# Mutating an antibody against sirohydrochlorin cobaltochelatase

The target was sirohydrochlorin cobaltochelatase from Planctomycetota, possibly a single domain of the full protein. The modelled site combined several helical segments, a strand residue and neighbouring loops.

Target sequence: MSAAILLIAHGSRRPAANQDLVQLAVMLRPKVPGKIVEVAYLELAEPTIPEGLEKCRQSGAREIDMLPWFLSAGSHVTDDLSRFRDQFASEHPGLTVTLRPPVGLHPLMTDILLARLGERL

Starting antibody Fv: VH: QVQLVQSGAEVKKPGASVKVSCKAFGYTFTDYGIHWVRQAPGQGLEWVGWIDSNNGYTNYAQKFQGRVTMTRDTSISTAYMELSRLRSDDTAVYYCARKEQWQSYWDIWGQGTMVTVSS VL: DIQMTQSPSSVSASVGDRVTIACRASESIRSFLNWYQQRPGKAPQLLIYAADSLQSGVPSRFSGSGSGTDFTLTINSLQPEDFATYYCQQQFGPTKTFGGGTKLEIK

Structure prediction before any mutation:
């Protein structure tokens, strides 16, 4: 019985922007040993969210956490993500699919900002 | 010159298997997925499945589950589609096409491989 | 699976005409929609990806529009070489599906 995390980004036509989510998955995997970690994009890039959810299921996951990597999510984005969750769960009775809050206004964000103040591009 | 070159036409009897190859030239094979599409005579396009050339992940159309196997050999930049338990309605031209890793398009297609299933 | 419905199934038009082909998805595919051209005896060729992005080397008389469920391909100033069958295709779901095709015949 496996659990999965589906990291979700907005998606971009720029490959470098999409690669950031892939690198984030690489960074996350050692912190969640035994979990499946996959990526998906809402727009403009593949894998799409339905594709990412299916990859998690085919890898043996019975519990899938949808984890949006967004600074903020408007009502349209939140509605879209909820519909993806609900549709996939209805197609696969016995799976648990949970939509988690976006990264957004997490208290740790201020630590990230302070760290960035000391860096150059 | 980016291209995909497929193996030659095949004639098979019902119940047999066929394995079609798709060799990539002019690009980094593992940067693109390979999709397989078939077209029966006089009919439209039908997706069979795909393989991630890098890690070998596959996904197949439901009607082909259990009969199709897609593989690749990265050392020779070649993808393969094997279809088993052939029947007459599997007669079609089978195409491979590459897909950019993130963008939703298939820009290069192979020339097609005619597979004829007849007794 | 996401079903794709194309209309019309065939169309006749004259050189210089403007032609519009419609494609409808059974559920939202956002902008994950491609258009292909297939000439008789040839492999399909990509015209438009992401609903409205013109593939390199495709004449500017081709354009795509739409998002969600309703999409169109438009050919402005139809040329004799545009005689072909056109397919839409969704890339949104785990399985990929094509429309039934639209055969464009030049009068």
């Amino acid at each position: 019985m496996s659990a999965a995390i589906l990291l979700i980004a907005h998606g971009s036509r720029r490959p470098a922007a999409n690669q950031d989510l892939v690198q984030l998955a690489v960074m996350l995997r050692p912190k969640v040993p035994g979990k499946i970690v996959e990526v998906a994009y809402l727009e403009l890039a593949e894998p799409t969210i339905p594709e990412g959810l299916e990859k998690c299921r085919q890898s043996g996951a019975r519990e899938i956490d949808m984890l949006p990597w967004f600074l903020s999510a408007g009502s349209h984005v939140t509605d879209d993500l909820s519909r993806f969750r609900d549709q996939f769960a209805s197609e696969h009775p016995g799976l648990t699919v949970t939509l988690r809050p976006p990264v957004g206004l997490h208290p740790l964000m201020t630590d990230i900002l302070l760290a960035r103040l000391g860096e150059r591009l | 010159q980016v291209q995909l070159v497929q193996s030659g036409a095949e004639v098979k009897k019902p119940g047999a298997s066929v394995k079609v190859s798709c060799k990539a030239f002019g690009y980094t094979f593992t940067d693109y997925g390979i999709h397989w599409v078939r077209q029966a005579p006089g009919q439209g396009l039908e997706w069979v499945g795909w393989i991630d050339s890098n890690n070998g992940y596959t996904n197949y159309a439901q009607k082909f589950q259990g009969r199709v196997t897609m593989t690749r050999d990265t050392s020779i930049s070649t993808a393969y589609m094997e279809l088993s338990r052939l029947r007459s309605d599997d007669t079609a031209v089978y195409y491979c096409a590459r897909k950019e890793q993130w963008q939703s398009y298939w820009d290069i297609w192979g020339q097609g491989t005619m597979v004829t299933v007849s007794s | 699976d996401i079903q794709m419905t194309q209309s019309p199934s065939s169309v006749s038009a004259s050189v210089g005409d403007r032609v519009t082909i419609a494609c409808r998805a059974s559920e939202s595919i956002r902008s994950f929609l491609n258009w292909y051209q297939q000439r008789p005896g040839k492999a399909p060729q990509l015209l438009i990806y992401a609903a409205d992005s013109l593939q390199s080397g495709v004449p500017s008389r081709f354009s795509g529009s739409g998002s969600g469920t309703d999409f169109t391909l438009t050919i402005n100033s139809l040329q004799p070489e545009d005689f072909a069958t056109y397919y839409c295709q969704q890339q949104f779901g785990p399985t990929k599906t094509f429309g039934g095709g639209t055969k464009l015949e030049i009068k």

Residues are numbered sequentially along each chain, without an antibody numbering scheme. Every structure and binding outcome here was computed, and nothing was measured. Each mutant was compared with the parent sequence, meaning the best design up to that point.

## Heavy-chain N55W and light-chain Y49Q

This pair replaced Asn55 in CDR-H2 and Tyr49 in the light-chain framework. The starting antibody could not be placed reliably on the target, so their contacts were unknown. With the parent sequence as the baseline, the pair lowered predicted affinity. The mutant's placement was also uncertain, and neither mutation could be blamed alone.

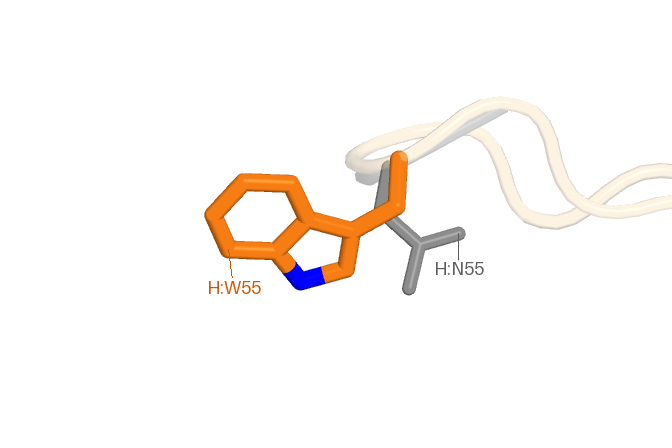
Heavy-chain N55W, with the old binder overlaid on the new pose, the old side chain gray and the new one orange; target residues, blue elsewhere, are too distant to appear. Only one of the repeated predictions is pictured each time, with dashes for its possible hydrogen bonds; the discussion ignores those that don't recur across predictions.

## Light-chain F32R

Light-chain Phe32 in CDR-L1, its partners still undefined, became a positively charged arginine. Affinity was predicted to decrease. No dependable complex emerged to explain why.

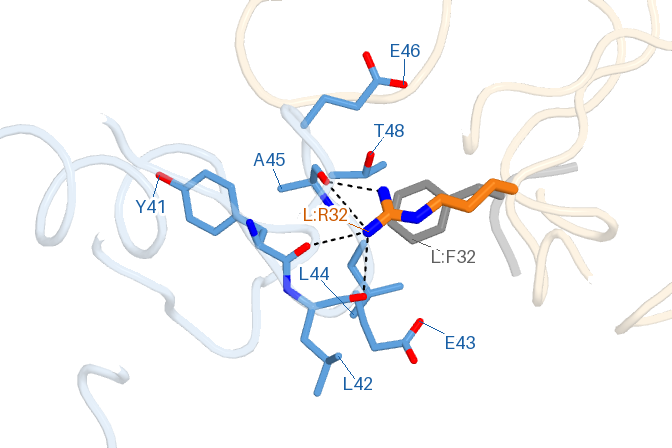
Light-chain F32R with target residues Tyr41 through Glu46 and Thr48.

## Light-chain F92K

Lysine replaced the aromatic light-chain Phe92 in CDR-L3, which also had no assignable contacts. The F92K mutant lost predicted affinity. Its orientation was too uncertain to suggest a cause.

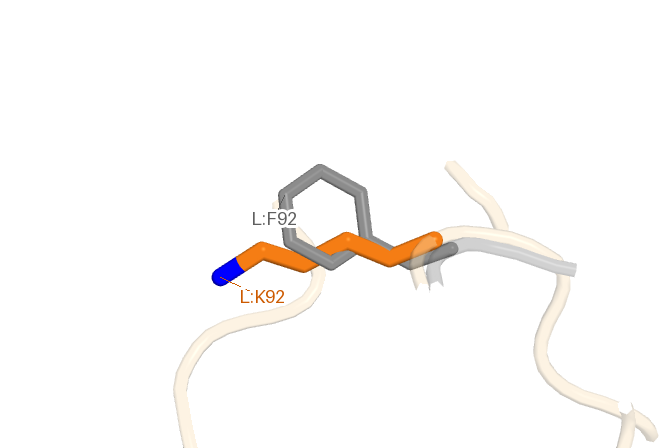
Light-chain F92K, with the old binder overlaid on the new pose and no target residue near enough to draw.

## Light-chain P94I

Light-chain Pro94 in CDR-L3, likewise unplaced, traded its rigid ring for a branched isoleucine. Incorporating P94I reduced computed affinity. Again there were no trustworthy contacts to interpret, and the starting antibody remained the parent sequence.

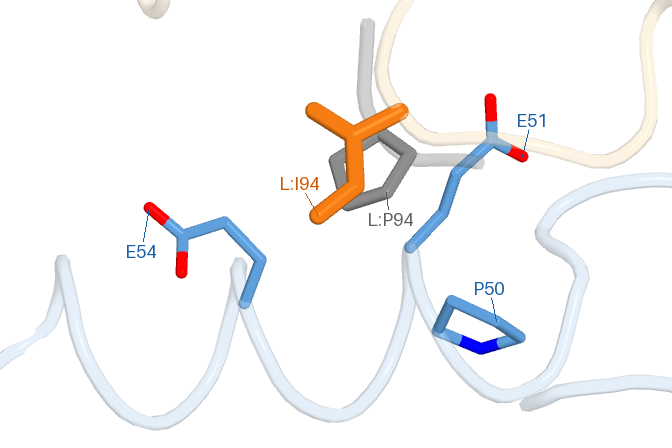
Light-chain P94I with target Pro50, Glu51 and Glu54.

## Heavy-chain N55D

Heavy-chain Asn55, without a known partner, became aspartate, similar in shape but negatively charged. Once N55D was in the sequence, predicted affinity was higher, and the mutation was carried forward. The complex could now be modelled with confidence, and Asp55 formed a salt bridge with target Lys55. That charge pairing probably helped anchor the antibody.

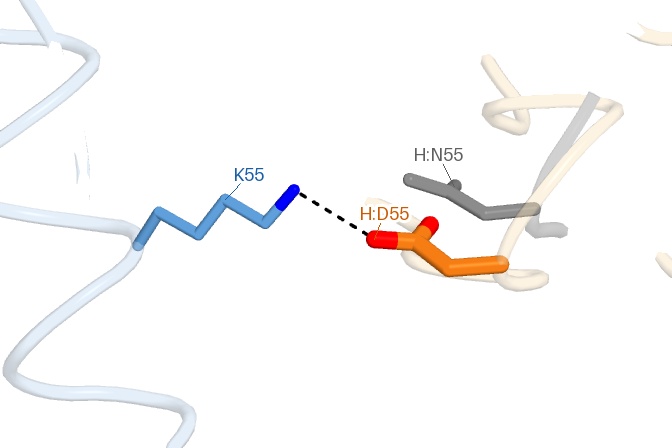
Heavy-chain N55D with target Lys55.

## Light-chain S53D and G93S

Light-chain Ser53 in CDR-L2 had hydrogen-bonded to target Arg13, while Gly93 in CDR-L3 only grazed target Glu51. The S53D and G93S mutant was predicted to bind better and became the parent sequence.

Asp53 made a salt bridge with target Arg13, and Ser93 remained a marginal contact. Elsewhere, heavy-chain Trp102 gained a hydrogen bond to target Tyr41. Target Glu46 gained packing from light-chain Gln91 but lost a hydrogen bond from heavy-chain Ser104. The new charge pair was a plausible contributor, though neither mutation was tested alone.

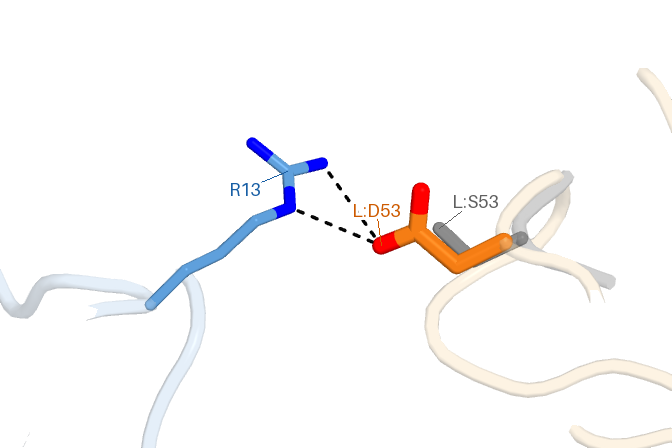
Light-chain S53D with target Arg13.

## Heavy-chain W102F

Heavy-chain Trp102 in CDR-H3 lay against target Pro15, Asn18, Gln19, Val22 and Tyr41. It also hydrogen-bonded to that tyrosine and, backbone to backbone, to target Glu46. Relative to the parent sequence, W102F raised predicted affinity and was kept.

Phenylalanine preserved the packing and the backbone bond but gave up the bond to target Tyr41. Light-chain Gln91 and Phe92 also lost packing against target Glu46 and Thr48, respectively. The smaller ring may have fitted this patch more comfortably, but the contacts alone did not explain the gain.

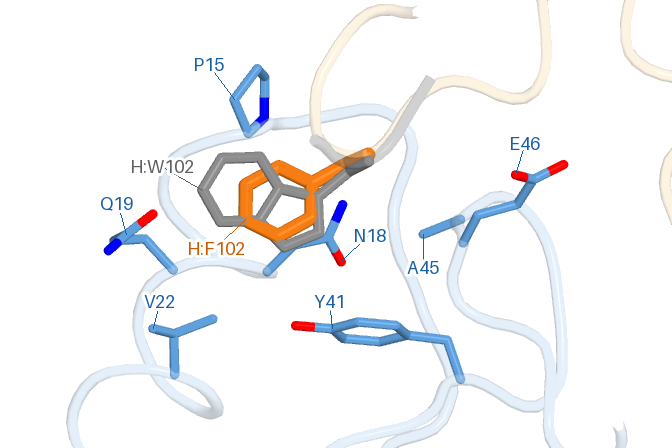
Heavy-chain W102F with target Pro15, Asn18, Gln19, Val22, Tyr41, Ala45 and Glu46.

## Light-chain K96V

Light-chain Lys96 in CDR-L3 formed a salt bridge with target Glu51. With valine in its place, affinity was expected to fall sharply. The antibody no longer had a reliable placement, suggesting that a short, uncharged side chain could not replace lysine at this acidic part of the site.

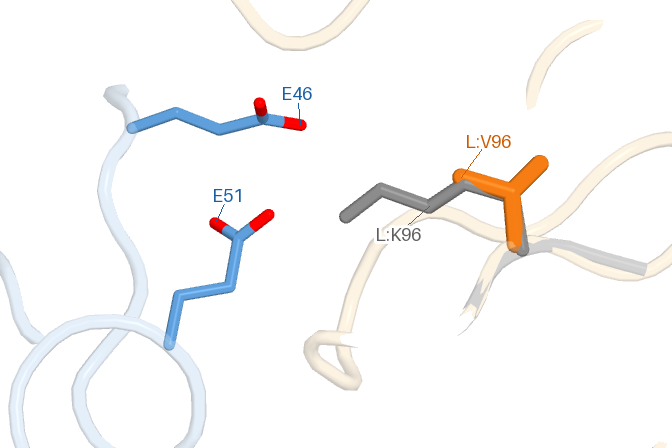
Light-chain K96V overlaid on the earlier design's pose, with target Glu46 and Glu51.

## Heavy-chain F102S and light-chain P94H

Heavy-chain Phe102 covered the patch around target Val22 and Tyr41, and light-chain Pro94 rested against target Pro50, Glu51 and Glu54. The mutant combining F102S and P94H lost a great deal of predicted affinity.

Ser102 retained only the backbone bond to target Glu46, and His94 no longer reached target Pro50. New light-chain contacts, from Arg30 to the backbone of target Leu42 and from Asp52 and Asp53 to target Arg13, did not compensate. Lost nonpolar packing was the likely cause, although the cost could not be divided between the mutations.

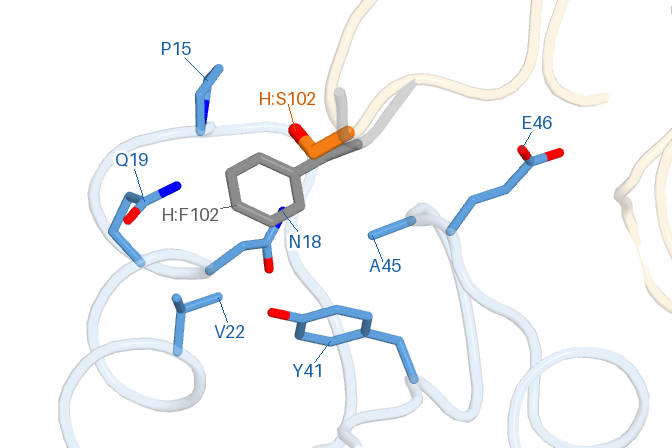
Heavy-chain F102S with target Pro15, Asn18, Gln19, Val22, Tyr41, Ala45 and Glu46.

## Heavy-chain D55F

Heavy-chain Asp55, the partner of target Lys55, became phenylalanine. Incorporating D55F greatly reduced modelled affinity. The ring found no stable contact, and light-chain Gln91 lost its hydrogen bond to target Glu46, although the light chain gained contacts with target Leu42 and Arg13. Aspartate had now outperformed both asparagine and phenylalanine, pointing to charge as the useful feature.

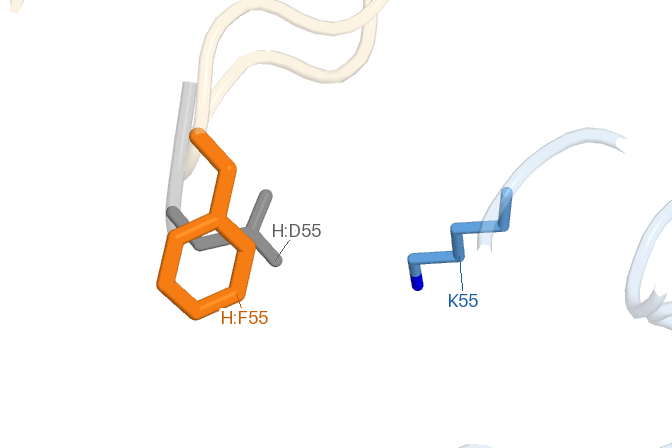
Heavy-chain D55F with target Lys55.

## Heavy-chain N59S

Heavy-chain Asn59 in CDR-H2 just brushed target Glu54 and Gln58. Once N59S was in place, predicted affinity was essentially unchanged, and the parent sequence was retained. Serine made no consistent contact, so there had probably been little to lose.

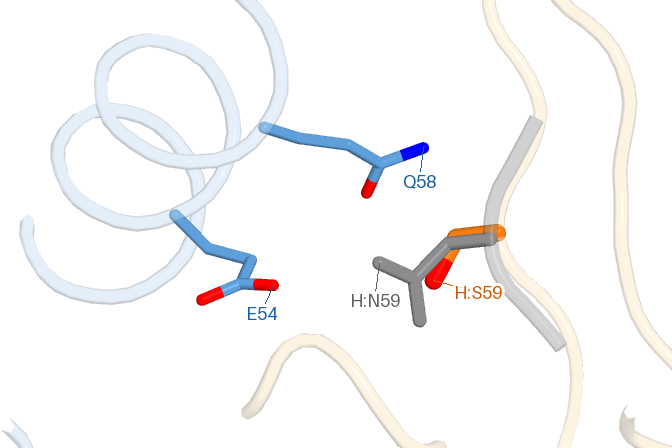
Heavy-chain N59S with target Glu54 and Gln58.

## Heavy-chain S104L

Heavy-chain Ser104 in CDR-H3 touched only target Glu46. The S104L mutant was predicted to bind better and became the parent sequence. Leucine extended across target Leu44, Ala45 and Glu46, and that glutamate also gained packing from light-chain Gln91 and a salt bridge from light-chain Lys96. The larger nonpolar side chain probably filled space along the loop that serine had left open.

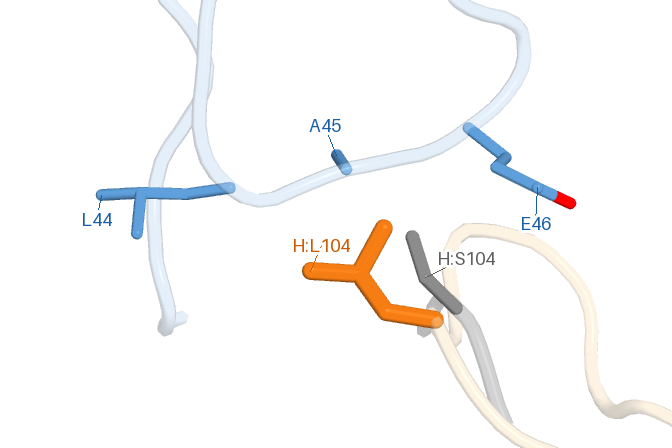
Heavy-chain S104L with target Leu44, Ala45 and Glu46.

## Light-chain F32W

Light-chain Phe32 sat against target Leu42, Glu43 and Thr48. Compared with the parent sequence, F32W lowered computed affinity. Tryptophan kept those contacts and reached target Glu46, but light-chain Lys96 lost its bridge to that glutamate, and light-chain Arg30 lost packing against target Leu42. The extra bulk may have disturbed its neighbours.

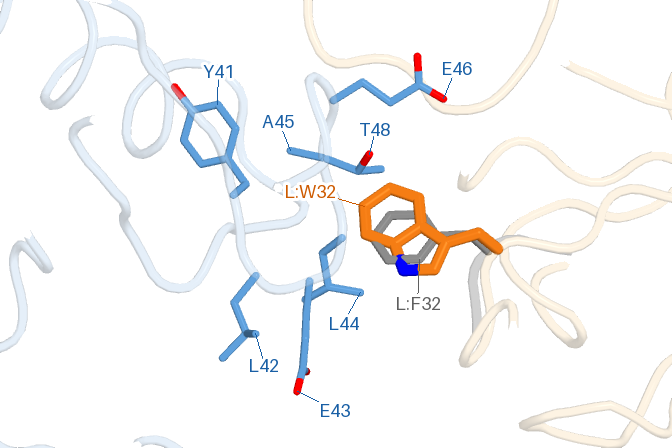
Light-chain F32W with target residues Tyr41 through Glu46 and Thr48.

## Heavy-chain Y57W

Heavy-chain Tyr57 in CDR-H2 leaned on target Lys55 and Gln58. With Y57W, affinity was predicted to decrease. Tryptophan touched the same residues, and heavy-chain Asn59 gained a hydrogen bond to target Gln58. However, the salt bridge between heavy-chain Asp55 and target Lys55 disappeared, which probably outweighed the new bond.

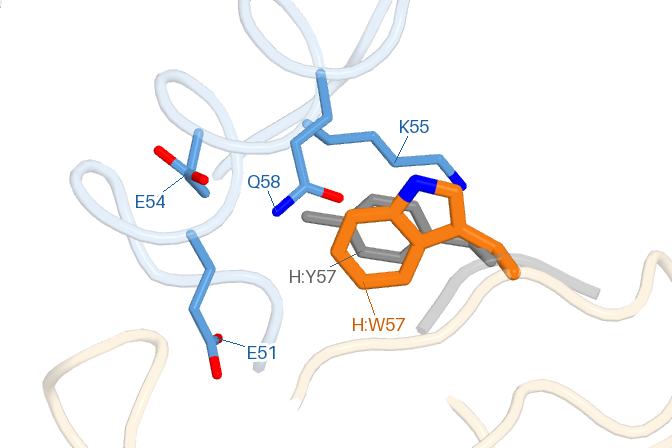
Heavy-chain Y57W with target Glu51, Glu54, Lys55 and Gln58.

## Heavy-chain Q101R and light-chain F32N

Heavy-chain Gln101 in CDR-H3 skimmed target Gln19 and Val22, while light-chain Phe32 covered target Leu42, Glu43 and Thr48. The Q101R and F32N mutant suffered a large loss of predicted affinity. Its complex could not be modelled reliably. Removing the ring may have contributed, but the added arginine could also have been responsible.

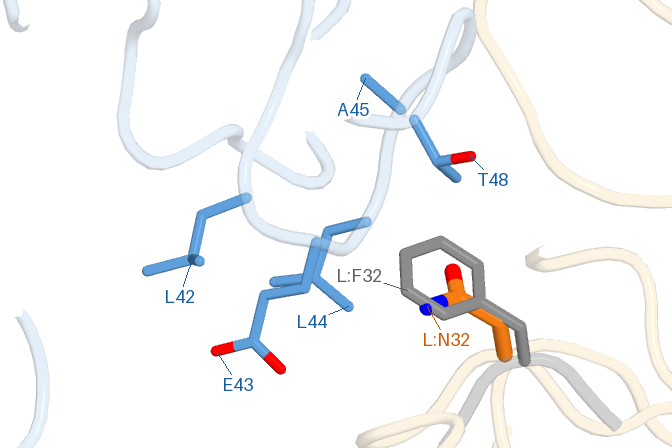
Light-chain F32N with target residues Leu42 through Ala45 and Thr48.

## Light-chain F32L and S93T

This mutant changed light-chain Phe32, on that same target loop, and light-chain Ser93, in faint contact with target Glu51. Incorporating F32L and S93T sharply reduced predicted affinity.

Leu32 scarcely reached target Thr48, and Thr93 stayed peripheral. Light-chain Glu27 lost its hydrogen bond to target Gln87 and light-chain Arg30 its packing against target Leu42, while heavy-chain Tyr57 gained a hydrogen bond to target Gln58. The result was consistent with the loop favoring a flat phenyl ring, though threonine's effect was not isolated.

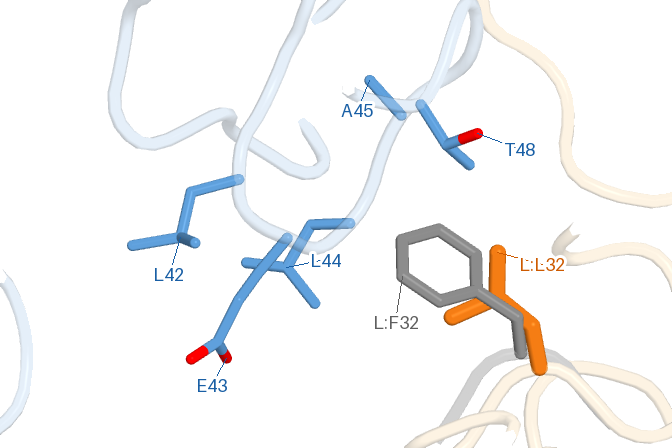
Light-chain F32L with target residues Leu42 through Ala45 and Thr48.

## Light-chain E27Q

Light-chain Glu27 in CDR-L1 hydrogen-bonded to target Gln87. Once E27Q was in the sequence, computed affinity was about the same, and the mutation was not kept. Glutamine made only a glancing contact there, suggesting that neither the bond nor the charge mattered much.

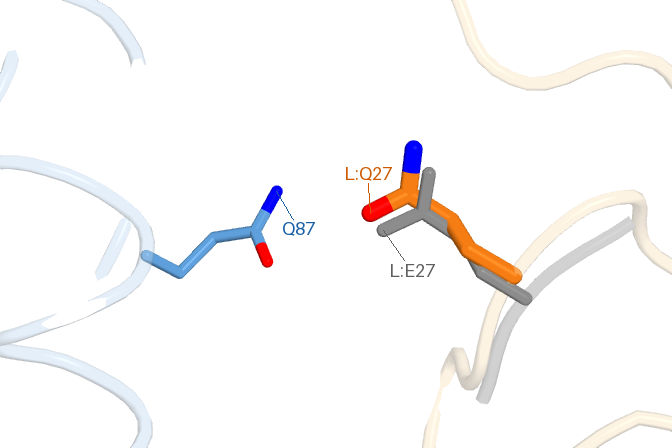
Light-chain E27Q with target Gln87.

## What this target wants from a binder

The best design carried heavy-chain N55D, W102F and S104L with light-chain S53D and G93S. It was predicted to bind far better than the start, through a confidently modelled interface.

Final sequence: VH: QVQLVQSGAEVKKPGASVKVSCKAFGYTFTDYGIHWVRQAPGQGLEWVGWIDSNDGYTNYAQKFQGRVTMTRDTSISTAYMELSRLRSDDTAVYYCARKEQFQLYWDIWGQGTMVTVSS VL: DIQMTQSPSSVSASVGDRVTIACRASESIRSFLNWYQQRPGKAPQLLIYAADDLQSGVPSRFSGSGSGTDFTLTINSLQPEDFATYYCQQQFSPTKTFGGGTKLEIK

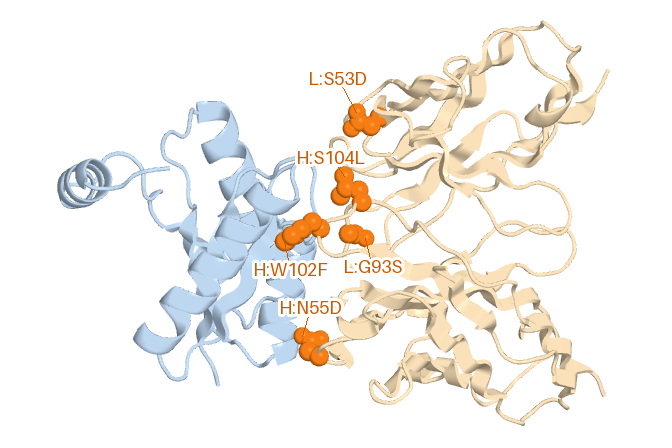
The final complex, with the target pale blue, the binder pale orange and side chains that differ from the start as orange spheres.

The predictions favored matching charges locally. Aspartates at heavy-chain 55 and light-chain 53 faced target Lys55 and Arg13. Light-chain Lys96 bridged target Glu46 and Glu51. Two residues that were never mutated extended the pattern, with heavy-chain Lys99 meeting target Glu46 and light-chain Arg30 meeting target Glu43 and Asp80.

They also favored packing residues of moderate size: phenylalanine at heavy-chain 102, leucine at heavy-chain 104, tyrosine at heavy-chain 57, phenylalanines at light-chain 32 and 92, and proline at light-chain 94. Heavy-chain 59 and light-chain 27 tolerated conservative changes. The changes to avoid, by these predictions, were replacing salt-bridging residues with nonpolar ones, stripping rings from the packing surface, and using tryptophan where a smaller aromatic already fitted.